User: How can a nanobody grip a site where greasy leucines and valines lie among charged and polar side chains? The target is a protein sequence encoded on chromosome M of Candida glabrata (Nakaseomyces) strain CBS138.

Target: MLSSKLQELLPGSVGVMTFDSNNNLVLADGVAKDKVNDIPELSEVQCNAEGVAVLENGDYIVHVCKKDGNTLVVYTGK

Starting nanobody: QVQLQESGGGLVQPGGSLRLSCAASGSSLDGYIVGWYRQDPGKGRELVALINSDGSTDYAGSVKGRFTISRDNAKNTVYLEMSSLKPEDTAVYYCNALNFDEDPGFDLFWGQGTQVTVSS

Computed backbone of the complex, before any changes:
């Protein structure tokens, strides 16, 4: 159960997913539990100089952060 | 930076027990989500148990009722108590620590792994 930590760190988030440089899933919570098959595509997302990208996926805004080969993905509503 | 070291693995008979430790150095685990994962050769790492910074836990279905994850922030260590061990639990066990407090991002650190072998 990660909902309280997710809300505390990422206000308005409805899902979170983290995976490593080998696409090993580390964590999936909220709506991200249904989106783990997107990891290969998310691993290839191009991020800006700060390691961040923002995308749309259906009903969600998808925030991608890459650091040290690891990827954090946050889902928020539109 | 956090460095993680797993310990407590070994050879044990079916039905036996082991306690794994994930000891952190360099920085406190306070605020980190810590998980235990296991891996067979040639496969990805499978989540076994996870403990949040607030102490809440989650378990893989295959280990519920047999494994318990706990944290002791004073010792900067997370434990996995394994009981009723089965041959299927044989794997290299890894811990990791995940922190979302970094701006703009997060940190993820892995340990080096400890072998658990359950065999008669």
């Amino acid at each position: 159960m990660l909902s309280s930590k997710l809300q505390e760190l990422l206000p308005g988030s409805v899902g979170v997913m983290t995976f490593d440089s080998n696409n090993n899933l580390v964590l999936a919570d909220g709506v991200a539990k249904d989106k783990v098959n997107d990891i290969p595509e998310l691993s290839e997302v191009q991020c800006n100089a700060e390691g961040v990208a923002v995308l749309e996926n259906g009903d969600y805004i998808v925030h991608v952060c890459k650091k040290d080969g690891n990827t954090l993905v946050v889902y928020t509503g539109k | 930076q956090v460095q993680l070291q797993e310990s407590g693995g070994g050879l044990v008979q079916p039905g036996g027990s082991l306690r794994l430790s994930c000891a952190a150095s360099g920085s406190s685990l306070d605020g980190y989500i810590v998980g235990w994962y296991r891996q067979d050769p040639g496969k990805g790492r499978e989540l076994v148990a996870l403990i949040n910074s607030d102490g809440s836990t989650d378990y893989a279905g295959s280990v519920k009722g047999r494994f318990t994850i706990s944290r002791d922030n004073a010792k900067n260590t997370v434990y996995l108590e394994m009981s009723s061990l089965k041959p299927e639990d044989t794997a290299v066990y890894y811990c990791n620590a995940l922190n979302f407090d970094e701006d703009p991002g997060f940190d993820l650190f892995w340990g080096q792994g400890t072998q658990v072998t359950v065999s008669s």

Reply: It has to cover nonpolar surface without stranding charges away from water or a partner. The structures and binding effects described here, however plausible, are computed rather than measured. Numbering runs sequentially along each chain, not by an antibody scheme.

User: Is there any binding benefit from D107→S in the binder's CDR3?

Reply: None; it's a predicted liability. Aspartate forms a salt bridge with target K67, which serine only grazes. That attraction apparently outweighs any repulsion from nearby target D68.

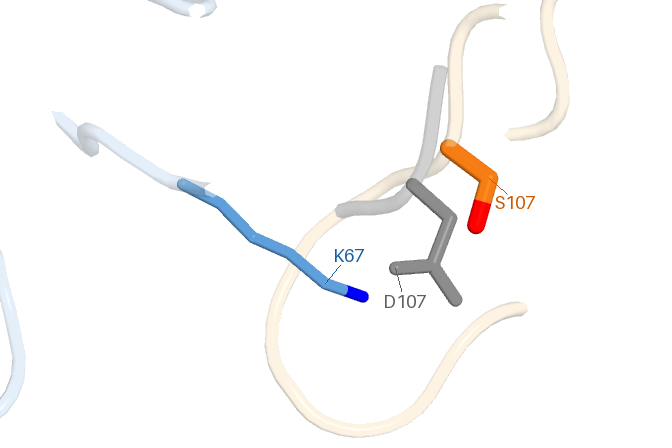
D107→S beside target K67, with the old side chain gray, the new one orange and target residues blue. Throughout, dashed lines are the polar contacts of just the one model drawn; the text follows the consensus of the predictions, so the two can differ.

User: Do L50→Y, L98→F and D107→G together reduce binding?

Reply: Yes, predicted binding falls sharply. Originally, L50 in CDR2 brushes target L2 and L27, while L98 in CDR3 rests on target T18 and L27. The variant has no reliable pose. Crowding by the rings and loss of the salt-bridging aspartate are possible causes, but cannot be separated.

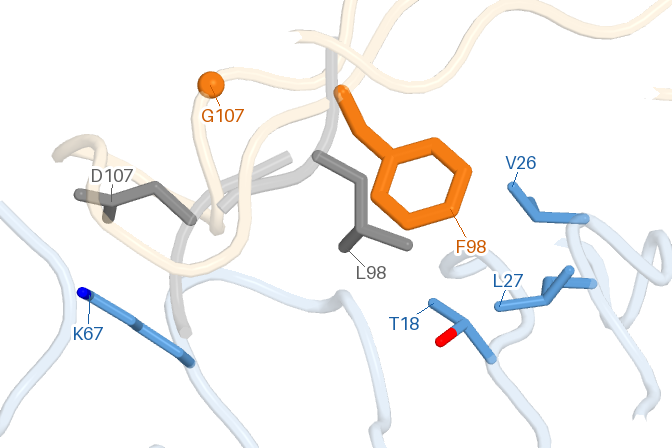
L98→F and D107→G with target T18, V26, L27 and K67.

User: True or false: F100→A, D101→S and F106→W, all in CDR3, would cost binding.

Reply: True, the predicted loss is large, and no dependable pose emerges. Binder F100 normally covers target L9, L27 and L72, while binder F106 nestles among target T18, C65 and N70 to L72. Binder D101 makes little contact. Removing one ring while enlarging another may spoil the fit.

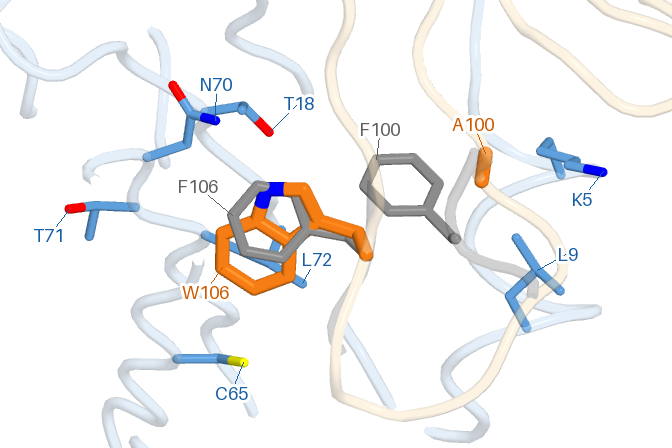
F106→W and F100→A overlaid on the earlier pose, near target L9, T18, C65 and L72.

User: Is S56→L with D101→M and D107→W an upgrade?

Reply: No, a predicted downgrade. CDR2 position 56 loses its hydrogen bond to the backbone of target M1, and methionine only skims target L9. Tryptophan lies against target K67 but cannot pair with its charge, and binder F106 leaves target T18. The added hydrophobic bulk seems a poor exchange for polar bonds.

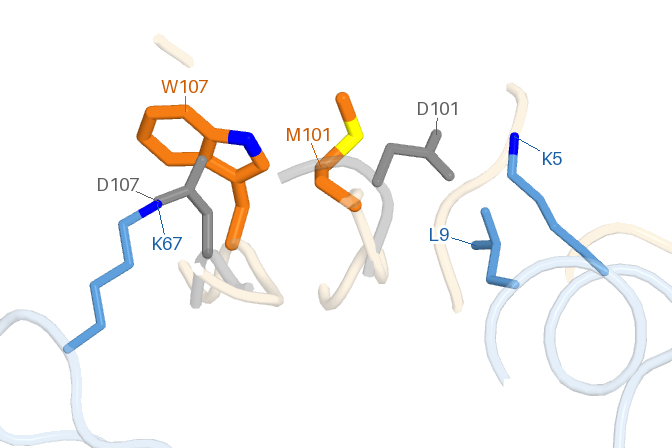
D107→W and D101→M with target K5, L9 and K67.

User: What is the net effect of D58→E, F100→I and E102→L?

Reply: A net gain in predicted binding, so all three enter the running best. I100 settles on target L10 in place of the ring's former partners, and both I100 and L102 make backbone hydrogen bonds to target Q7. The old E102 only brushed target K67. Binder L108 reaches target D20, and binder D107 no longer sits near target D68. Position 58, in CDR2, has no steady contact either way. CDR3 may be seated better, though no single edit can take the credit.

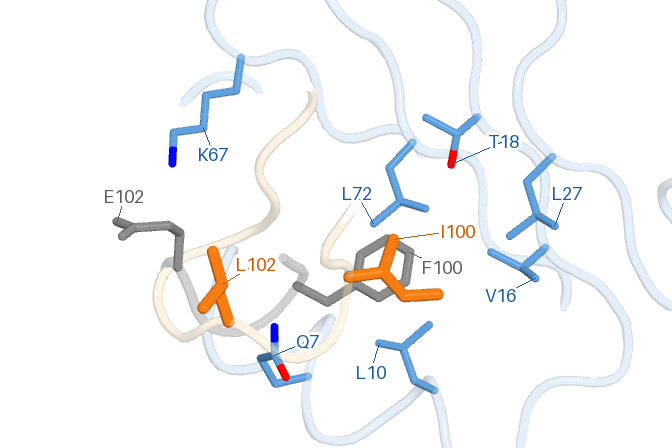
F100→I and E102→L near target Q7, L10, L27 and L72.

User: Could I33→A in CDR1 cost the binder some grip?

Reply: Yes, the modelled grip loosens greatly. Isoleucine only grazes target L27 and alanine makes no lasting contact, which hardly explains so large a drop. Perhaps isoleucine supports the binder's own loops.

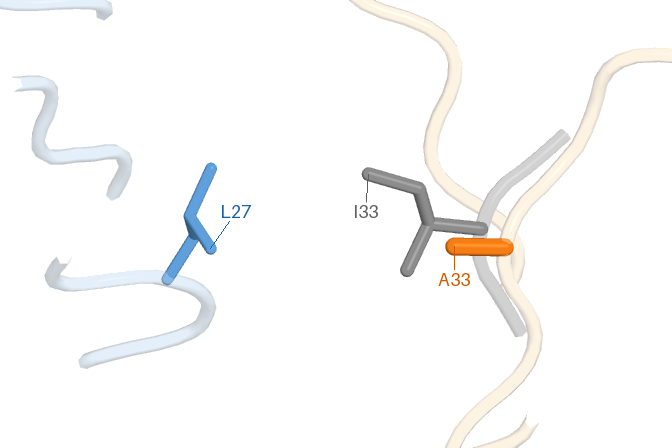
I33→A beside target L27.

User: Any benefit from N96→D, at the base of CDR3?

Reply: None; it's predicted to be a severe liability, with no trustworthy pose. Asparagine lightly touches target V26. Aspartate is nearly the same size, so placing a charge beside that nonpolar residue is a likely problem.

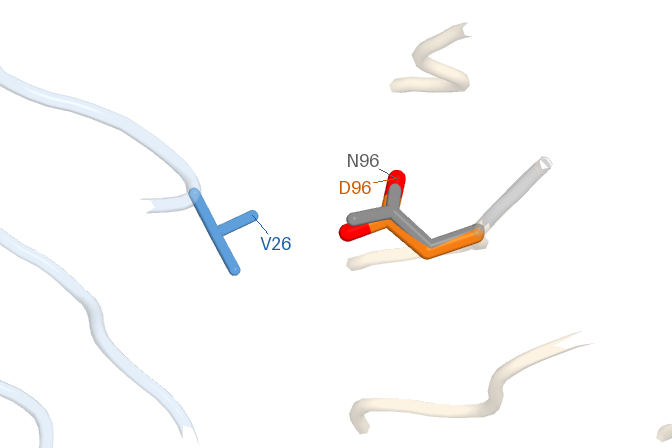
N96→D overlaid on the earlier pose, beside target V26.

User: Does F106→H reduce binding?

Reply: Yes, steeply in the prediction. Histidine stays against target N70, T71 and L72 and hydrogen-bonds to the N70 backbone. However, it gives up phenylalanine's packing with target T18, C65 and K67 and the backbone bond to K67. Binder R45 also loses its bond to target N24. A smaller, more polar ring appears to fill this spot poorly.

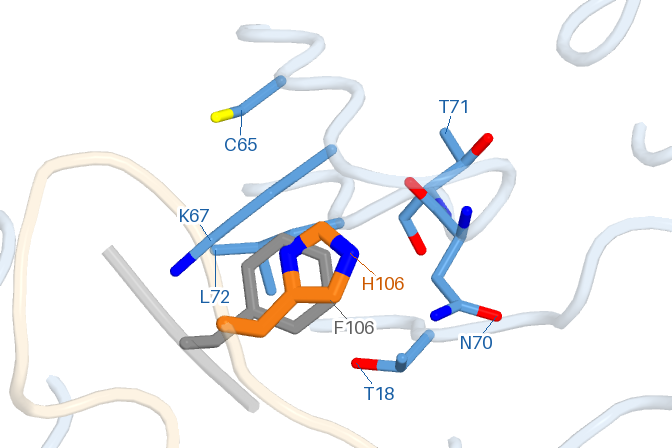
F106→H among target T18, C65, K67, N70, T71 and L72.

User: True or false: P104→F in CDR3 would cost binding.

Reply: False; it gains predicted binding and joins the running best. Proline leans on target M1, whereas phenylalanine reaches target L10 and V74, plausibly burying more nonpolar surface. Binder N96 and I100 gain packing with target V26 and L72 respectively, although binder F106 and L108 release target T18 and D20.

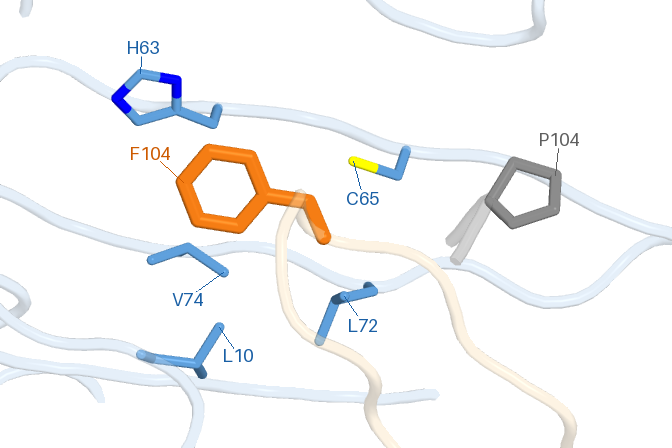
P104→F with target L10, H63, C65, L72 and V74, the old binder overlaid on the new pose.

User: Is I33→L an upgrade?

Reply: No, a computed downgrade. Leucine presses against target L2 and L27, where isoleucine only skims target L6 and L27, so contacts don't explain it. Given the alanine result, isoleucine's particular branched shape may matter within the binder.

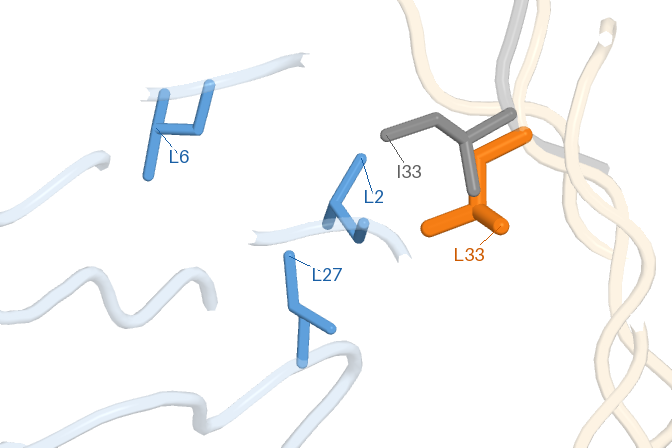
I33→L with target L2, L6 and L27.

User: What is the net effect of L108→F in CDR3?

Reply: A large net loss in predicted binding. The ring keeps leucine's contacts with target V26 and N70 and adds target T18, F19 and D20. But binder L98 loses target T18, and binder D107 nears the like charge of target D68. The rigid ring may win its contacts by disturbing its neighbours.

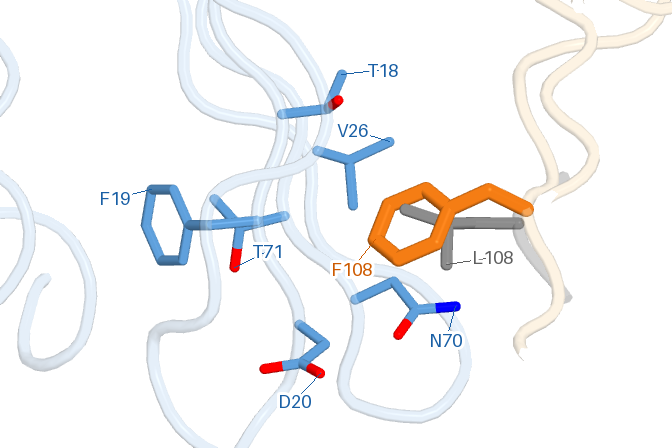
L108→F among target T18, F19, D20, V26, N70 and T71.

User: Could F104→A weaken the grip?

Reply: Yes, the predicted grip loosens. Alanine abandons target L10 and V74 and merely brushes target K67. Together with the proline comparison, this suggests that the patch takes a large side chain to reach.

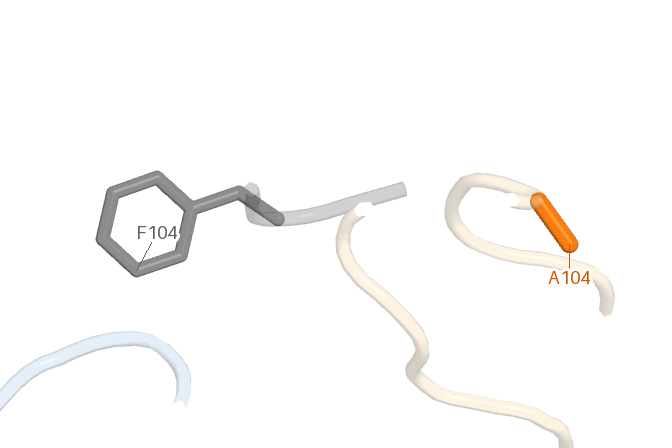
F104→A, with the old binder overlaid on the new pose.

User: Any binding benefit from L108→M?

Reply: Yes, a predicted benefit, and it is carried forward. Methionine retains target V26 and N70 and adds target D20, while binder I100 trades target L72 for L6. Phenylalanine also reached D20, so the advantage probably lies in a slim, flexible chain that fits without displacing binder L98.

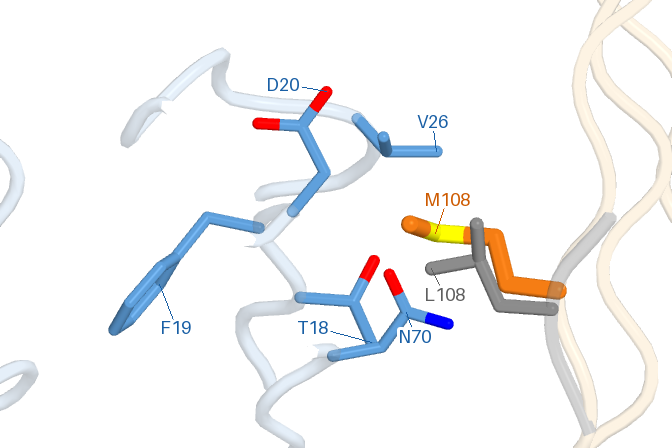
L108→M among target T18, F19, D20, V26 and N70.

User: Does D101→E reduce binding?

Reply: No, predicted binding holds about level, and the running best keeps aspartate. Both acids only skirt target L9 and L10, so the extra length seems to change little.

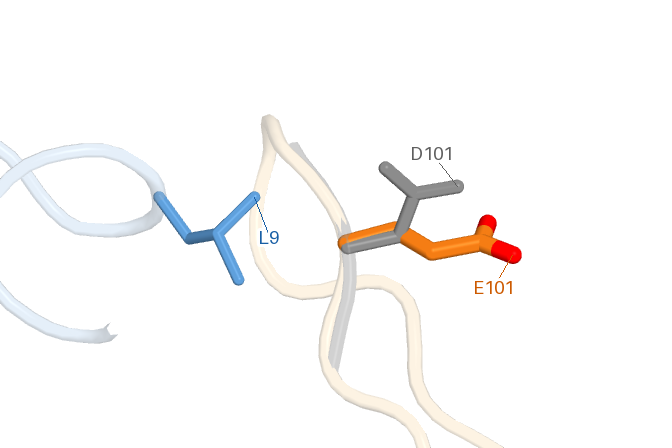
D101→E beside target L9.

User: True or false: I33→E, S53→D and F104→L would cost binding.

Reply: True, predicted binding drops. In CDR2, D53 turns a faint contact with target K5 into a salt bridge, and E33, like isoleucine, grazes target L27. L104 keeps target C65 and V74 but loses target L10 and H63. Binder M108 gains a backbone bond to target N70, while binder R45 loses its own to target N24. Changes at 33 or 104 may outweigh the new bridge, but neither is isolated.

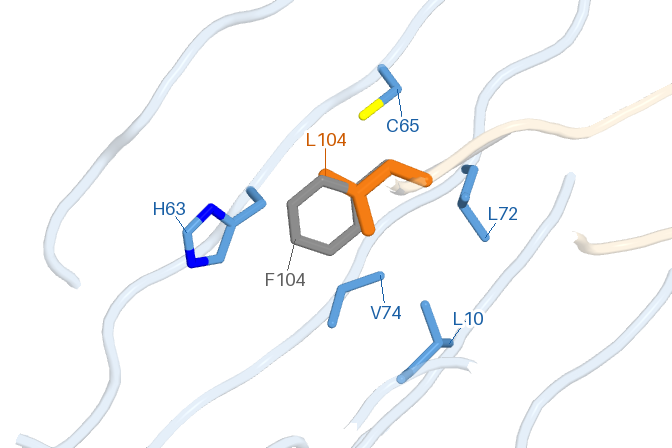
F104→L with target L10, H63, C65, L72 and V74.

User: Is D54→S with N96→Y and I100→G an upgrade?

Reply: No, a major predicted downgrade, and the variant cannot be placed reliably. Beforehand, D54 in CDR2 hardly meets target S4, binder N96 rests on target V26, and binder I100 covers target L6 and L10. Tyrosine might crowd its site, and glycine might both empty a contact and slacken the loop.

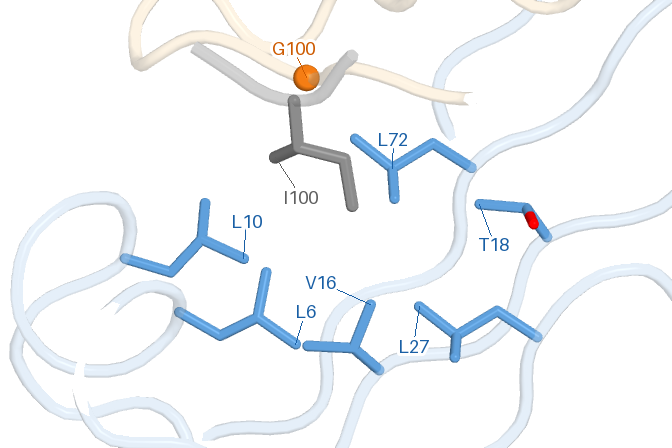
I100→G overlaid on the earlier pose, near target L6, L10, L27 and L72.

User: What is the net effect of L98→S?

Reply: A net loss in modelled binding. Leucine lies against target T18 and L27; serine scarcely reaches target V26 and L27, and the pose shifts. Binder I33, L50 and L102 gain packing, but binder I100 and F104 lose target L10, and binder N96 loses target V26. Leucine seems to anchor the surrounding contacts.

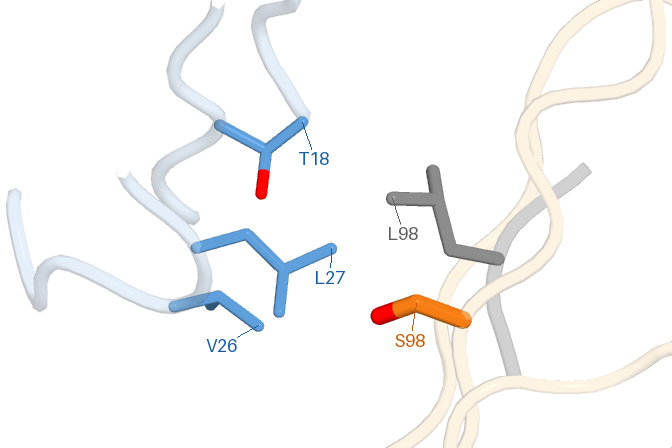
L98→S with target T18, V26 and L27.

User: Which design comes out best overall?

Reply: The one carrying D58→E, F100→I, E102→L, P104→F and L108→M. It is predicted to bind far better than the start, with a confidently modelled interface.

Final nanobody: QVQLQESGGGLVQPGGSLRLSCAASGSSLDGYIVGWYRQDPGKGRELVALINSDGSTEYAGSVKGRFTISRDNAKNTVYLEMSSLKPEDTAVYYCNALNIDLDFGFDMFWGQGTQVTVSS

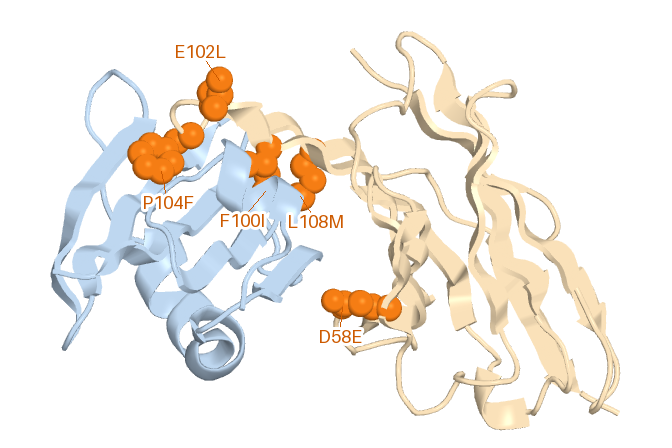
The final complex, with the target pale blue, the binder pale orange and changed side chains as orange spheres.

User: What does this target want from a binder?

Reply: The predictions favor a largely hydrophobic CDR3 with well-matched shapes. Aliphatic L98, I100 and L102 cover target T18, L27, L6, L10 and L9. Aromatic F104 meets target L10, H63, C65 and V74, aromatic F106 spans target C65 to K67 and N70 to L72, and flexible M108 fits beside target D20, V26 and N70.

Around these, they favor neutral N96 against target V26, acidic D107 paired with target K67, and isoleucine at binder position 33. Framework Y37, R45 and W110 hydrogen-bond to target V26, N24 and D20 respectively, though no edit tests them.

They argue against shrinking binder positions 33, 98 or 104, a negative charge at 96, histidine at 106, removing the acid at 107, and phenylalanine at 108. Extra contacts alone do not ensure better predicted binding, especially when neighbours lose theirs.